Biochemist: The target is a FeoA-like domain protein of ferrous iron transport, from Ignavibacteriota: MCNLTDFKKGSKVRIADISAGYGAKRNLMNIGLSVGDIIEIKRISSLRGPIIVLYENTEIAIGHGLAQKILAEGI

The starting binder is a nanobody: QVQLVESGGGLVQAGGSLRLSCAASGFTISSADNHWYRQAPGKEREWVAAIEGGGGETHYADSVKGRFTISRDNAKNTVYLQMNSLKPEDTAVYYCNVIDWLSYDIGLVYWGQGTQVTVSS

Here is the predicted structure of the unmutated complex.
Amino acid sequence: MCNLTDFKKGSKVRIADISAGYGAKRNLMNIGLSVGDIIEIKRISSLRGPIIVLYENTEIAIGHGLAQKILAEGI
Amino acid sequence: QVQLVESGGGLVQAGGSLRLSCAASGFTISSADNHWYRQAPGKEREWVAAIEGGGGETHYADSVKGRFTISRDNAKNTVYLQMNSLKPEDTAVYYCNVIDWLSYDIGLVYWGQGTQVTVSS
Repeated sequence: MCNLTDFKKGSKVRIADISAGYGAKRNLMNIGLSVGDIIEIKRISSLRGPIIVLYENTEIAIGHGLAQKILAEGI
Repeated sequence: QVQLVESGGGLVQAGGSLRLSCAASGFTISSADNHWYRQAPGKEREWVAAIEGGGGETHYADSVKGRFTISRDNAKNTVYLQMNSLKPEDTAVYYCNVIDWLSYDIGLVYWGQGTQVTVSS
């Protein structure tokens, strides 16, 4: 199990855990993203830039710090 | 409803200039990260330029440094790409891309429909 910054472009992953604070978890849930969801890594910017993921036809930017707090497993 | 509408593309001779516009509606661009990408036929979409939200720091791909300038007009909710000294290699569909940052390092990503730029020799 790795965090989102550990996967390469094109990987499909299932979210396993979100260790972020309450506010970040709430905002993720408000856009429909939660533990158990499957996402595709679309773009990894520069070394410490945001991770762009695709979830149900919507592209979402996840800042590097938050991405380190989201654990996922490759599928 | 968020929309990004690119305009200003067209046919121009090598050495000429064009200014692209990306007009945004449905959100405020002043705090967003704005990018230009381009895609030539048969090639992958490549990054061209960025202007960061807030302070407006700019970044450019090496292939366009010194020739292209990205800017933002917050009152018009519009991002521009000034393209000078155009070369046939700059021929592509140019796309506006926006990361609209919410709170807590979460952003929504939007793309425009693209505007064609053709540079003839």

Where do they meet?

Structural biologist: Mainly, the nanobody's CDR3 runs along target strand residues E59 to I62, continuing to G63 and helix residues N27, L28 and L66. Target P50, I52 and R43 lie alongside. Numbering is sequential along each chain, with no antibody scheme. Every structure and outcome here is computed rather than measured.

Biochemist: The opening round makes G107S in CDR3. What does that glycine do?

Structural biologist: It forms a backbone hydrogen bond with target A61. With serine, predicted binding is much weaker, and no reliable pose emerges. Perhaps the pairing leaves no room for a side chain, or needs glycine's backbone angles.

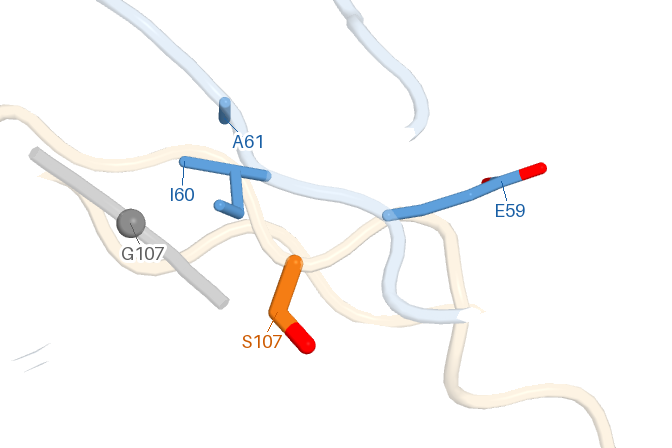
G107S overlaid on the earlier pose near target E59, I60 and A61, with the old side chain gray, the new orange and target residues blue. In every panel, a dashed line is a polar contact in that particular model; the description keeps to bonds found in a majority of the models.

Biochemist: What about I99F/Y104F, both in CDR3?

Structural biologist: I99 rests on target A61, and Y104 on target G23 and A24. The modelled interface deteriorates. F99 adds target P50 and I52, while F104 keeps no lasting contact. Either replacement could be responsible.

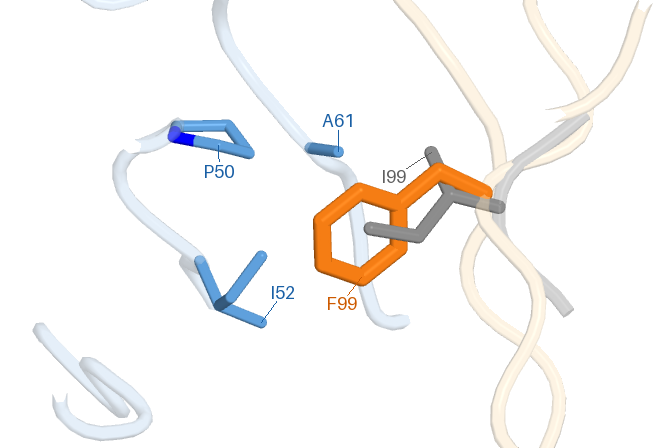
I99F beside target P50, I52 and A61.

Biochemist: And I99Y/S103L?

Structural biologist: Besides I99 on target A61, this changes S103, which has a backbone hydrogen bond with target N27. Predicted binding is weaker. Y99 reaches target P50, I52 and A61, and L103 leans on N27 without that bond. The ring may fit poorly, or the bond may be missed.

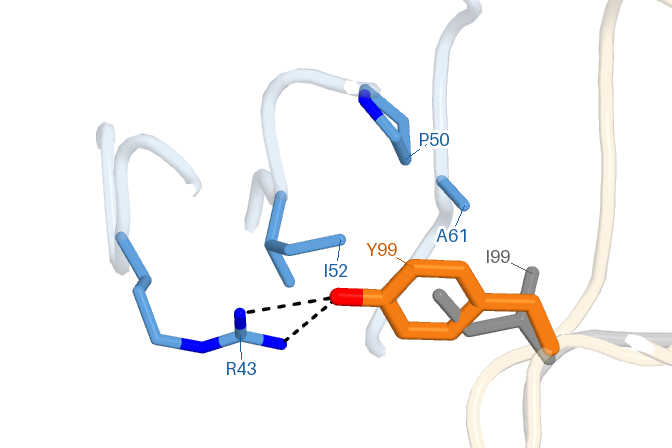
I99Y among target R43, P50, I52 and A61.

Biochemist: How does I99P/W101Y fare?

Structural biologist: I99 touches target A61, and W101 covers target P50, A61 and G63. The predicted loss is large, with no trustworthy pose. Proline could distort the loop and tyrosine offers less surface, but their effects can't be separated.

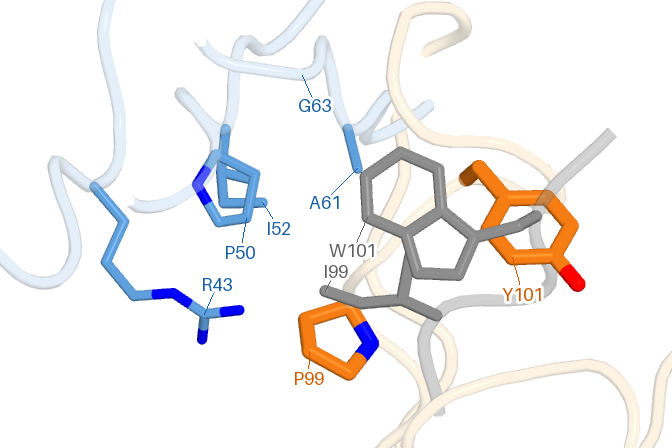
I99P/W101Y overlaid on the earlier pose near target P50, I52, A61 and G63.

Biochemist: Next is S103R/L108N.

Structural biologist: S103 bonds to target N27, while L108 only grazes target E59. The modelled interaction gets weaker. R103 hardly reaches N27, and N108 has no stable contact. Binder W101 gains target I62, but binder V109 loses its backbone bond with E59, suggesting that the strand pairing loosens.

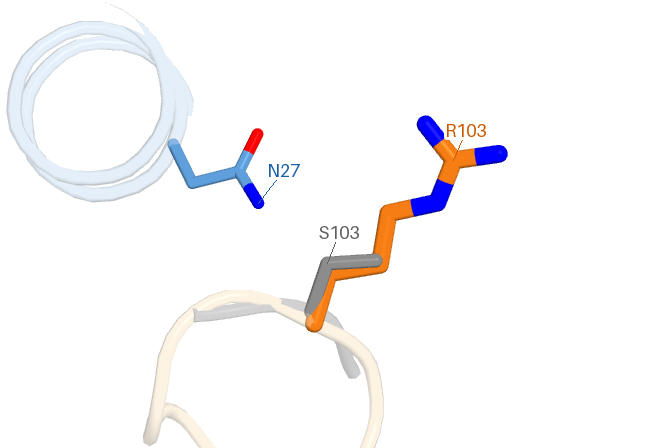
S103R beside target N27.

Biochemist: What happens with D105I/L108R?

Structural biologist: D105, in CDR3, bonds backbone to backbone with target G63 and touches G63 and L66; L108 brushes target E59. The pair is predicted to be severely damaging, and the pose is uncertain. Position 105 may prefer a polar group, though the arginine could equally be at fault.

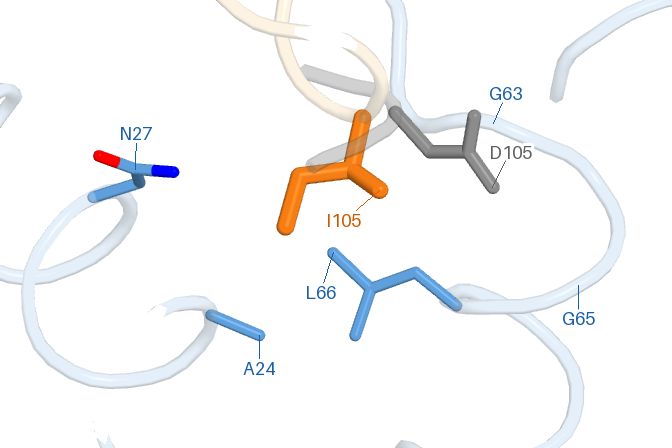
D105I near target G63, G65 and L66.

Biochemist: And V109S, further along CDR3?

Structural biologist: V109 lies against target I52, E59, I60 and A61, sharing a backbone bond with E59. Predicted binding is stronger, making this the current lead. Serine keeps the backbone bond and adds another hydrogen bond to E59. A small hydroxyl beside the carboxylate apparently outweighs the lost nonpolar contacts.

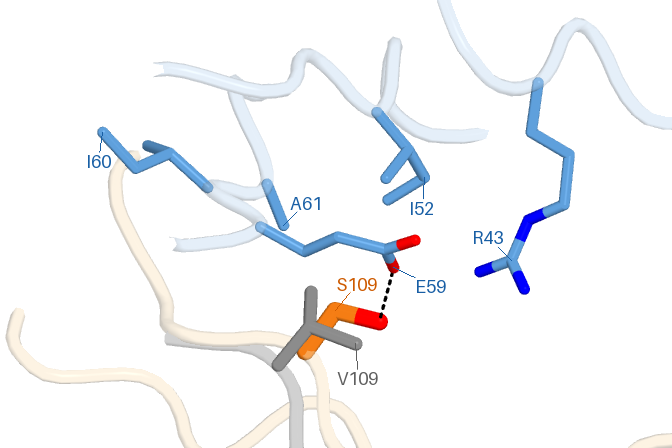
V109S beside target I52, E59, I60 and A61.

Biochemist: With S109 in place, what does I29V/D105E do?

Structural biologist: I29, in CDR1, has no regular target contact; D105 bonds to target G63 and touches L66. Predicted binding is about the same, so the current lead stays. V29 remains away from the target. E105 keeps the G63 bond, touches G63, G65 and L66, and bonds to L66's backbone, without evident benefit.

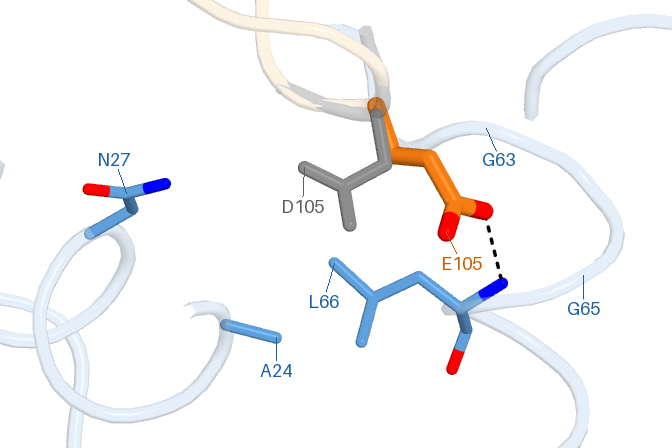
D105E near target G63, G65 and L66.

Biochemist: And D105E alone?

Structural biologist: It replaces the same aspartate at target G63 and L66, and is predicted to be tolerated, with no clear gain, so it isn't kept. The longer glutamate bonds to the backbone of target G65 and L66. An acid suits the start of a helix, but its greater flexibility may offset the added bonds.

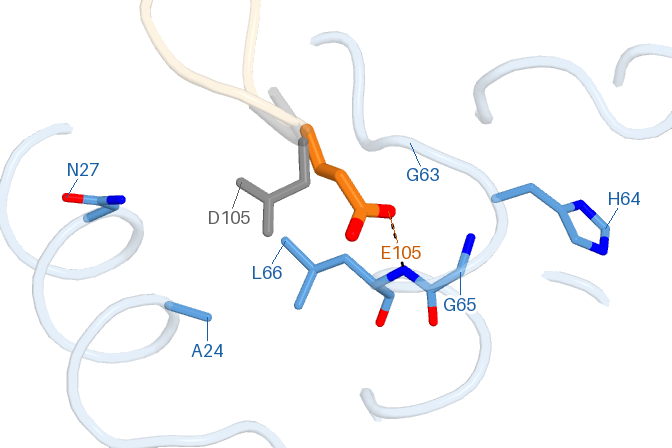
D105E beside target G63, H64, G65 and L66.

Biochemist: What about D105F/G107P?

Structural biologist: These residues make backbone bonds with target G63 and A61, respectively. The modelled interface deteriorates sharply, leaving no dependable pose. Proline lacks a backbone NH and restricts the chain, while phenylalanine removes the acid. Either could upset the pairing.

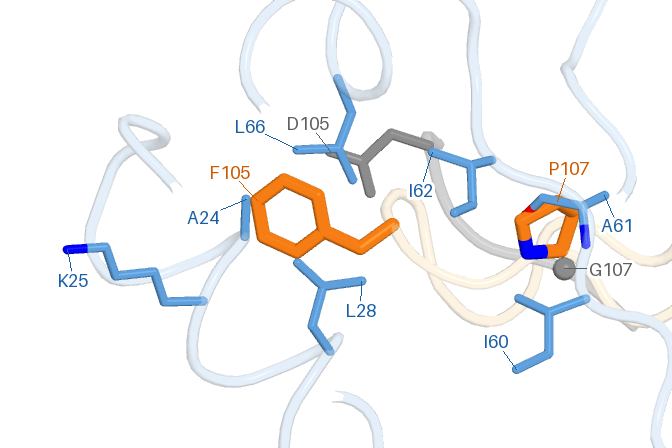
D105F/G107P overlaid on the earlier pose near target L28, A61, I62 and L66.

Biochemist: Then I99Y/S109E?

Structural biologist: I99 sits on target A61, and S109 bonds twice with target E59. Predicted binding is far weaker, and the binder can't be placed reliably. Glutamate may repel E59, although Y99 also featured in an earlier loss.

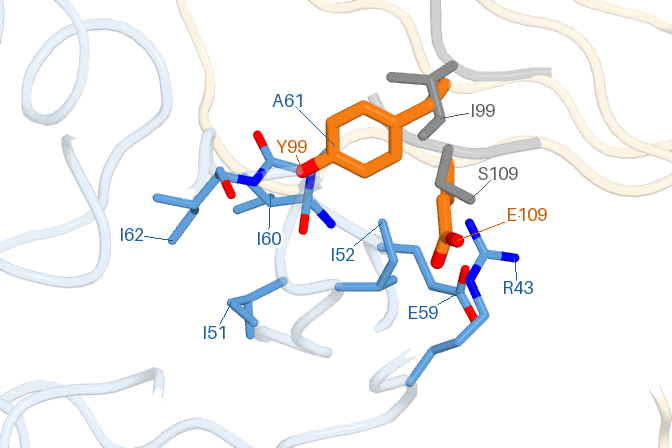
I99Y/S109E overlaid on the earlier pose near target R43, I52, E59 and A61.

Biochemist: How about E57Y/D105E?

Structural biologist: E57, in CDR2, has no consistent target contact, and D105 meets target G63 and L66. This gives a predicted gain, and both replacements enter the current lead. E105 keeps the G63 bond and bonds to L66's backbone; Y57 makes no lasting contact. Since D105E alone is neutral, E57Y or the combination probably matters, though the contacts don't show how.

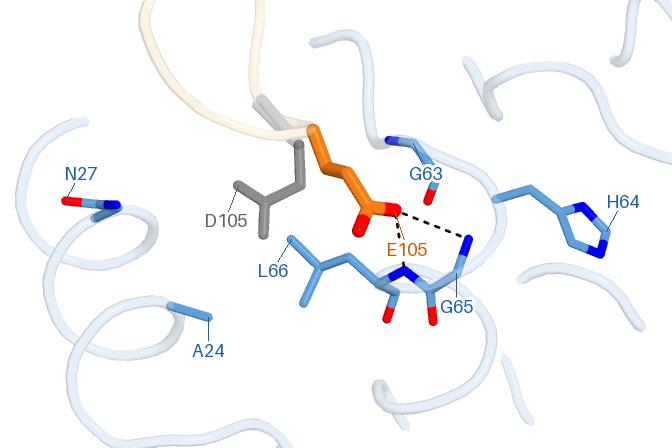
D105E near target G63, H64, G65 and L66.

Biochemist: From there, E105D/S109A?

Structural biologist: E105 bonds to the backbone of target G63 and L66, and S109 twice to target E59. The modelled interaction gets weaker. D105 loses the L66 bond. A109 touches target I52 and keeps only the backbone bond with E59. The salt bridge from binder E44 to target K9 also disappears. These polar losses may add up.

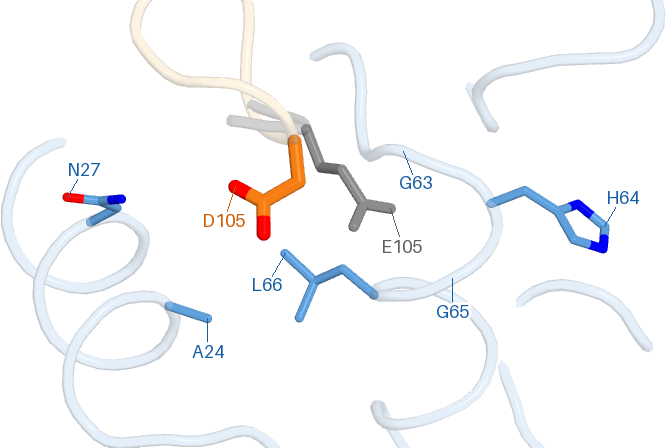
E105D near target G63, H64, G65 and L66.

Biochemist: What does I106W/S109I do?

Structural biologist: I106, in CDR3, nestles against target N27, L28 and L66, while S109 holds target E59. There is a large predicted loss. W106 touches N27 and I31 but leaves L28 and L66. I109 contacts target I52 and E59 through A61, yet loses both hydrogen bonds. Binder W101 gains target G63, and binder E105 loses its L66 bond. The added bulk probably shifts the loop.

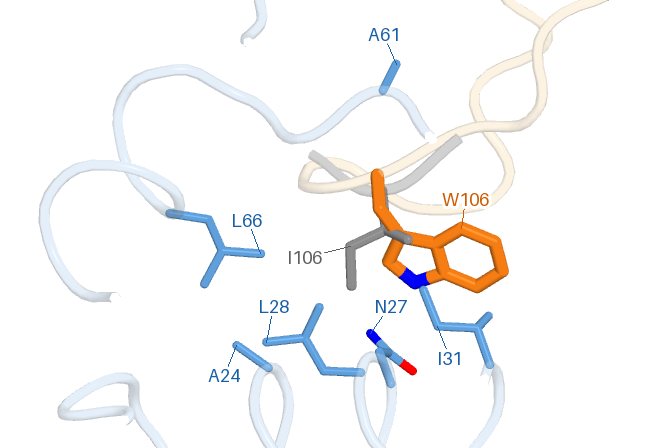
I106W among target N27, L28, I31 and L66.

Biochemist: And N34T/D100V?

Structural biologist: Neither N34 in CDR1 nor D100 in CDR3 steadily touches the target. The pair is predicted to be advantageous and joins the current lead. The new residues make no steady contact either. Both are beta-branched and might support the binder's own structure, but that is conjecture.

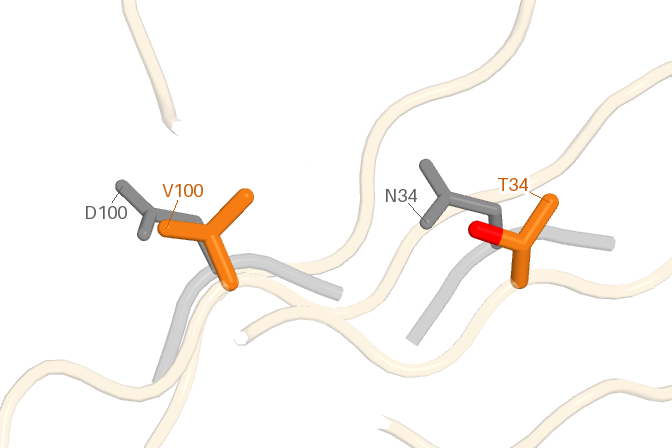
N34T/D100V, with no target residue close enough to draw.

Biochemist: What about I29V by itself?

Structural biologist: I29 still lies off the interface. Predicted binding is essentially unchanged, so isoleucine stays. Valine makes no regular contact either, and trimming one carbon there seems immaterial.

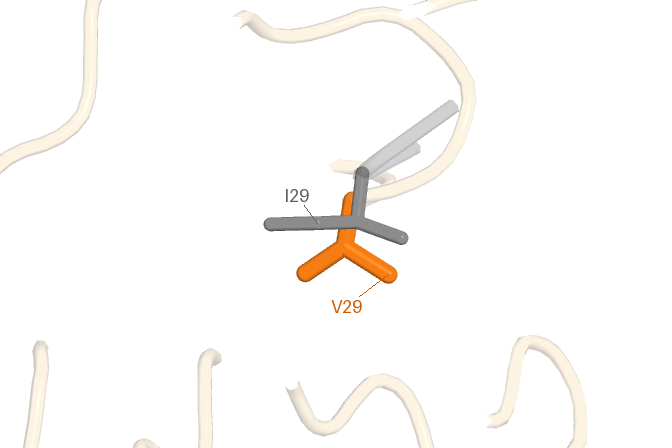
I29V, with no target residue within drawing range.

Biochemist: And G107I?

Structural biologist: G107 still pairs with the backbone of target A61. The replacement is predicted to be very damaging, with no credible pose. Together with the serine result, this suggests the position needs glycine's small size or flexibility.

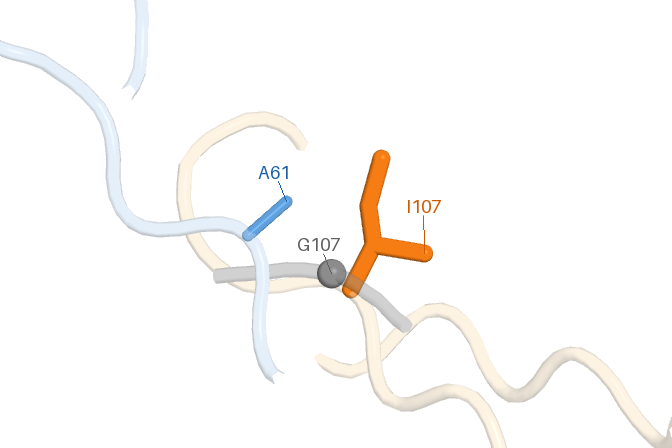
G107I beside target A61.

Biochemist: How does S109D compare?

Structural biologist: S109 has its two bonds with target E59. With aspartate, predicted binding is weaker. D109 keeps the backbone bond, touches target I52 and forms a salt bridge with target R43, while binder S103 gains a hydrogen bond to target N27. But the new acid sits close to E59, and repulsion plus the lost hydroxyl bond probably outweighs those additions.

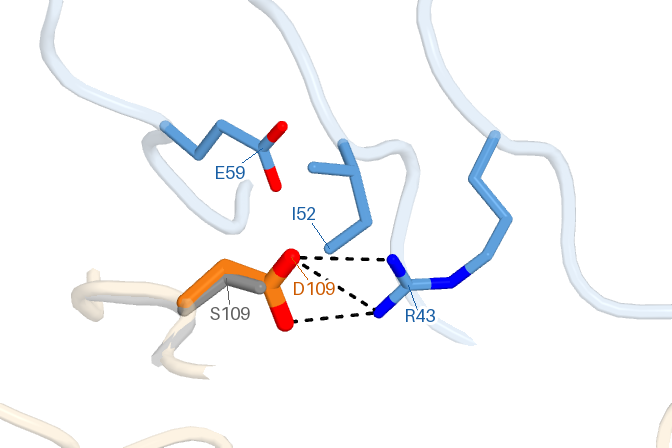
S109D between target R43, I52 and E59.

Biochemist: And S109Y?

Structural biologist: The same serine at target E59 is replaced, and the modelled interface deteriorates greatly, with no convincing pose. Tyrosine has a hydroxyl too, but its ring is probably too large for this spot.

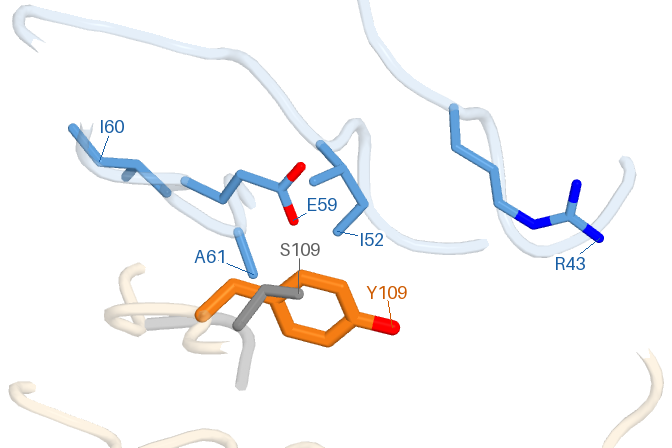
S109Y overlaid on the earlier pose near target R43, I52, E59, I60 and A61.

Biochemist: Which design is best overall?

Structural biologist: The one carrying N34T/E57Y/D100V/D105E/V109S, with a confident modelled interface and much stronger predicted binding than the start: QVQLVESGGGLVQAGGSLRLSCAASGFTISSADTHWYRQAPGKEREWVAAIEGGGGYTHYADSVKGRFTISRDNAKNTVYLQMNSLKPEDTAVYYCNVIVWLSYEIGLSYWGQGTQVTVSS

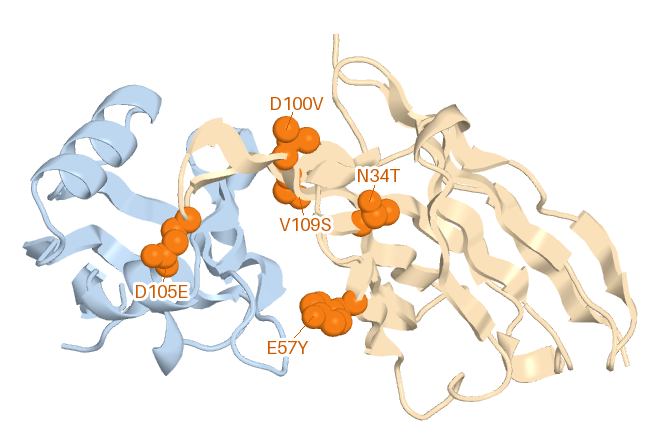
The final complex, with the target pale blue, the binder pale orange and the changed side chains as orange spheres.

Biochemist: So what does this target want from a binder?

Structural biologist: The predictions favor a CDR3 whose backbone pairs with target G63, A61 and E59 through binder positions 105, 107 and 109. They favor an acid at 105, glycine at 107, and at 109 a small, neutral hydrogen-bond donor, serine, facing E59.

Around these, the model keeps nonpolar binder residues: I99 on target A61, W101 on P50 and A61, and I106 against N27, L28, I31 and L66. Small S103 sits at target N27. Binder Y37 and N97 bond to target R43, binder W111 to target E59, and binder E44 pairs with target K9. T34, Y57 and V100 accompany predicted gains without direct contact.

The predictions argue against a side chain at 107, and against acids or bulk at 109. Rings at 99, tryptophan at 106, larger residues at 103 and nonpolar ones at 105 also look unfavorable, though that evidence comes only from paired replacements.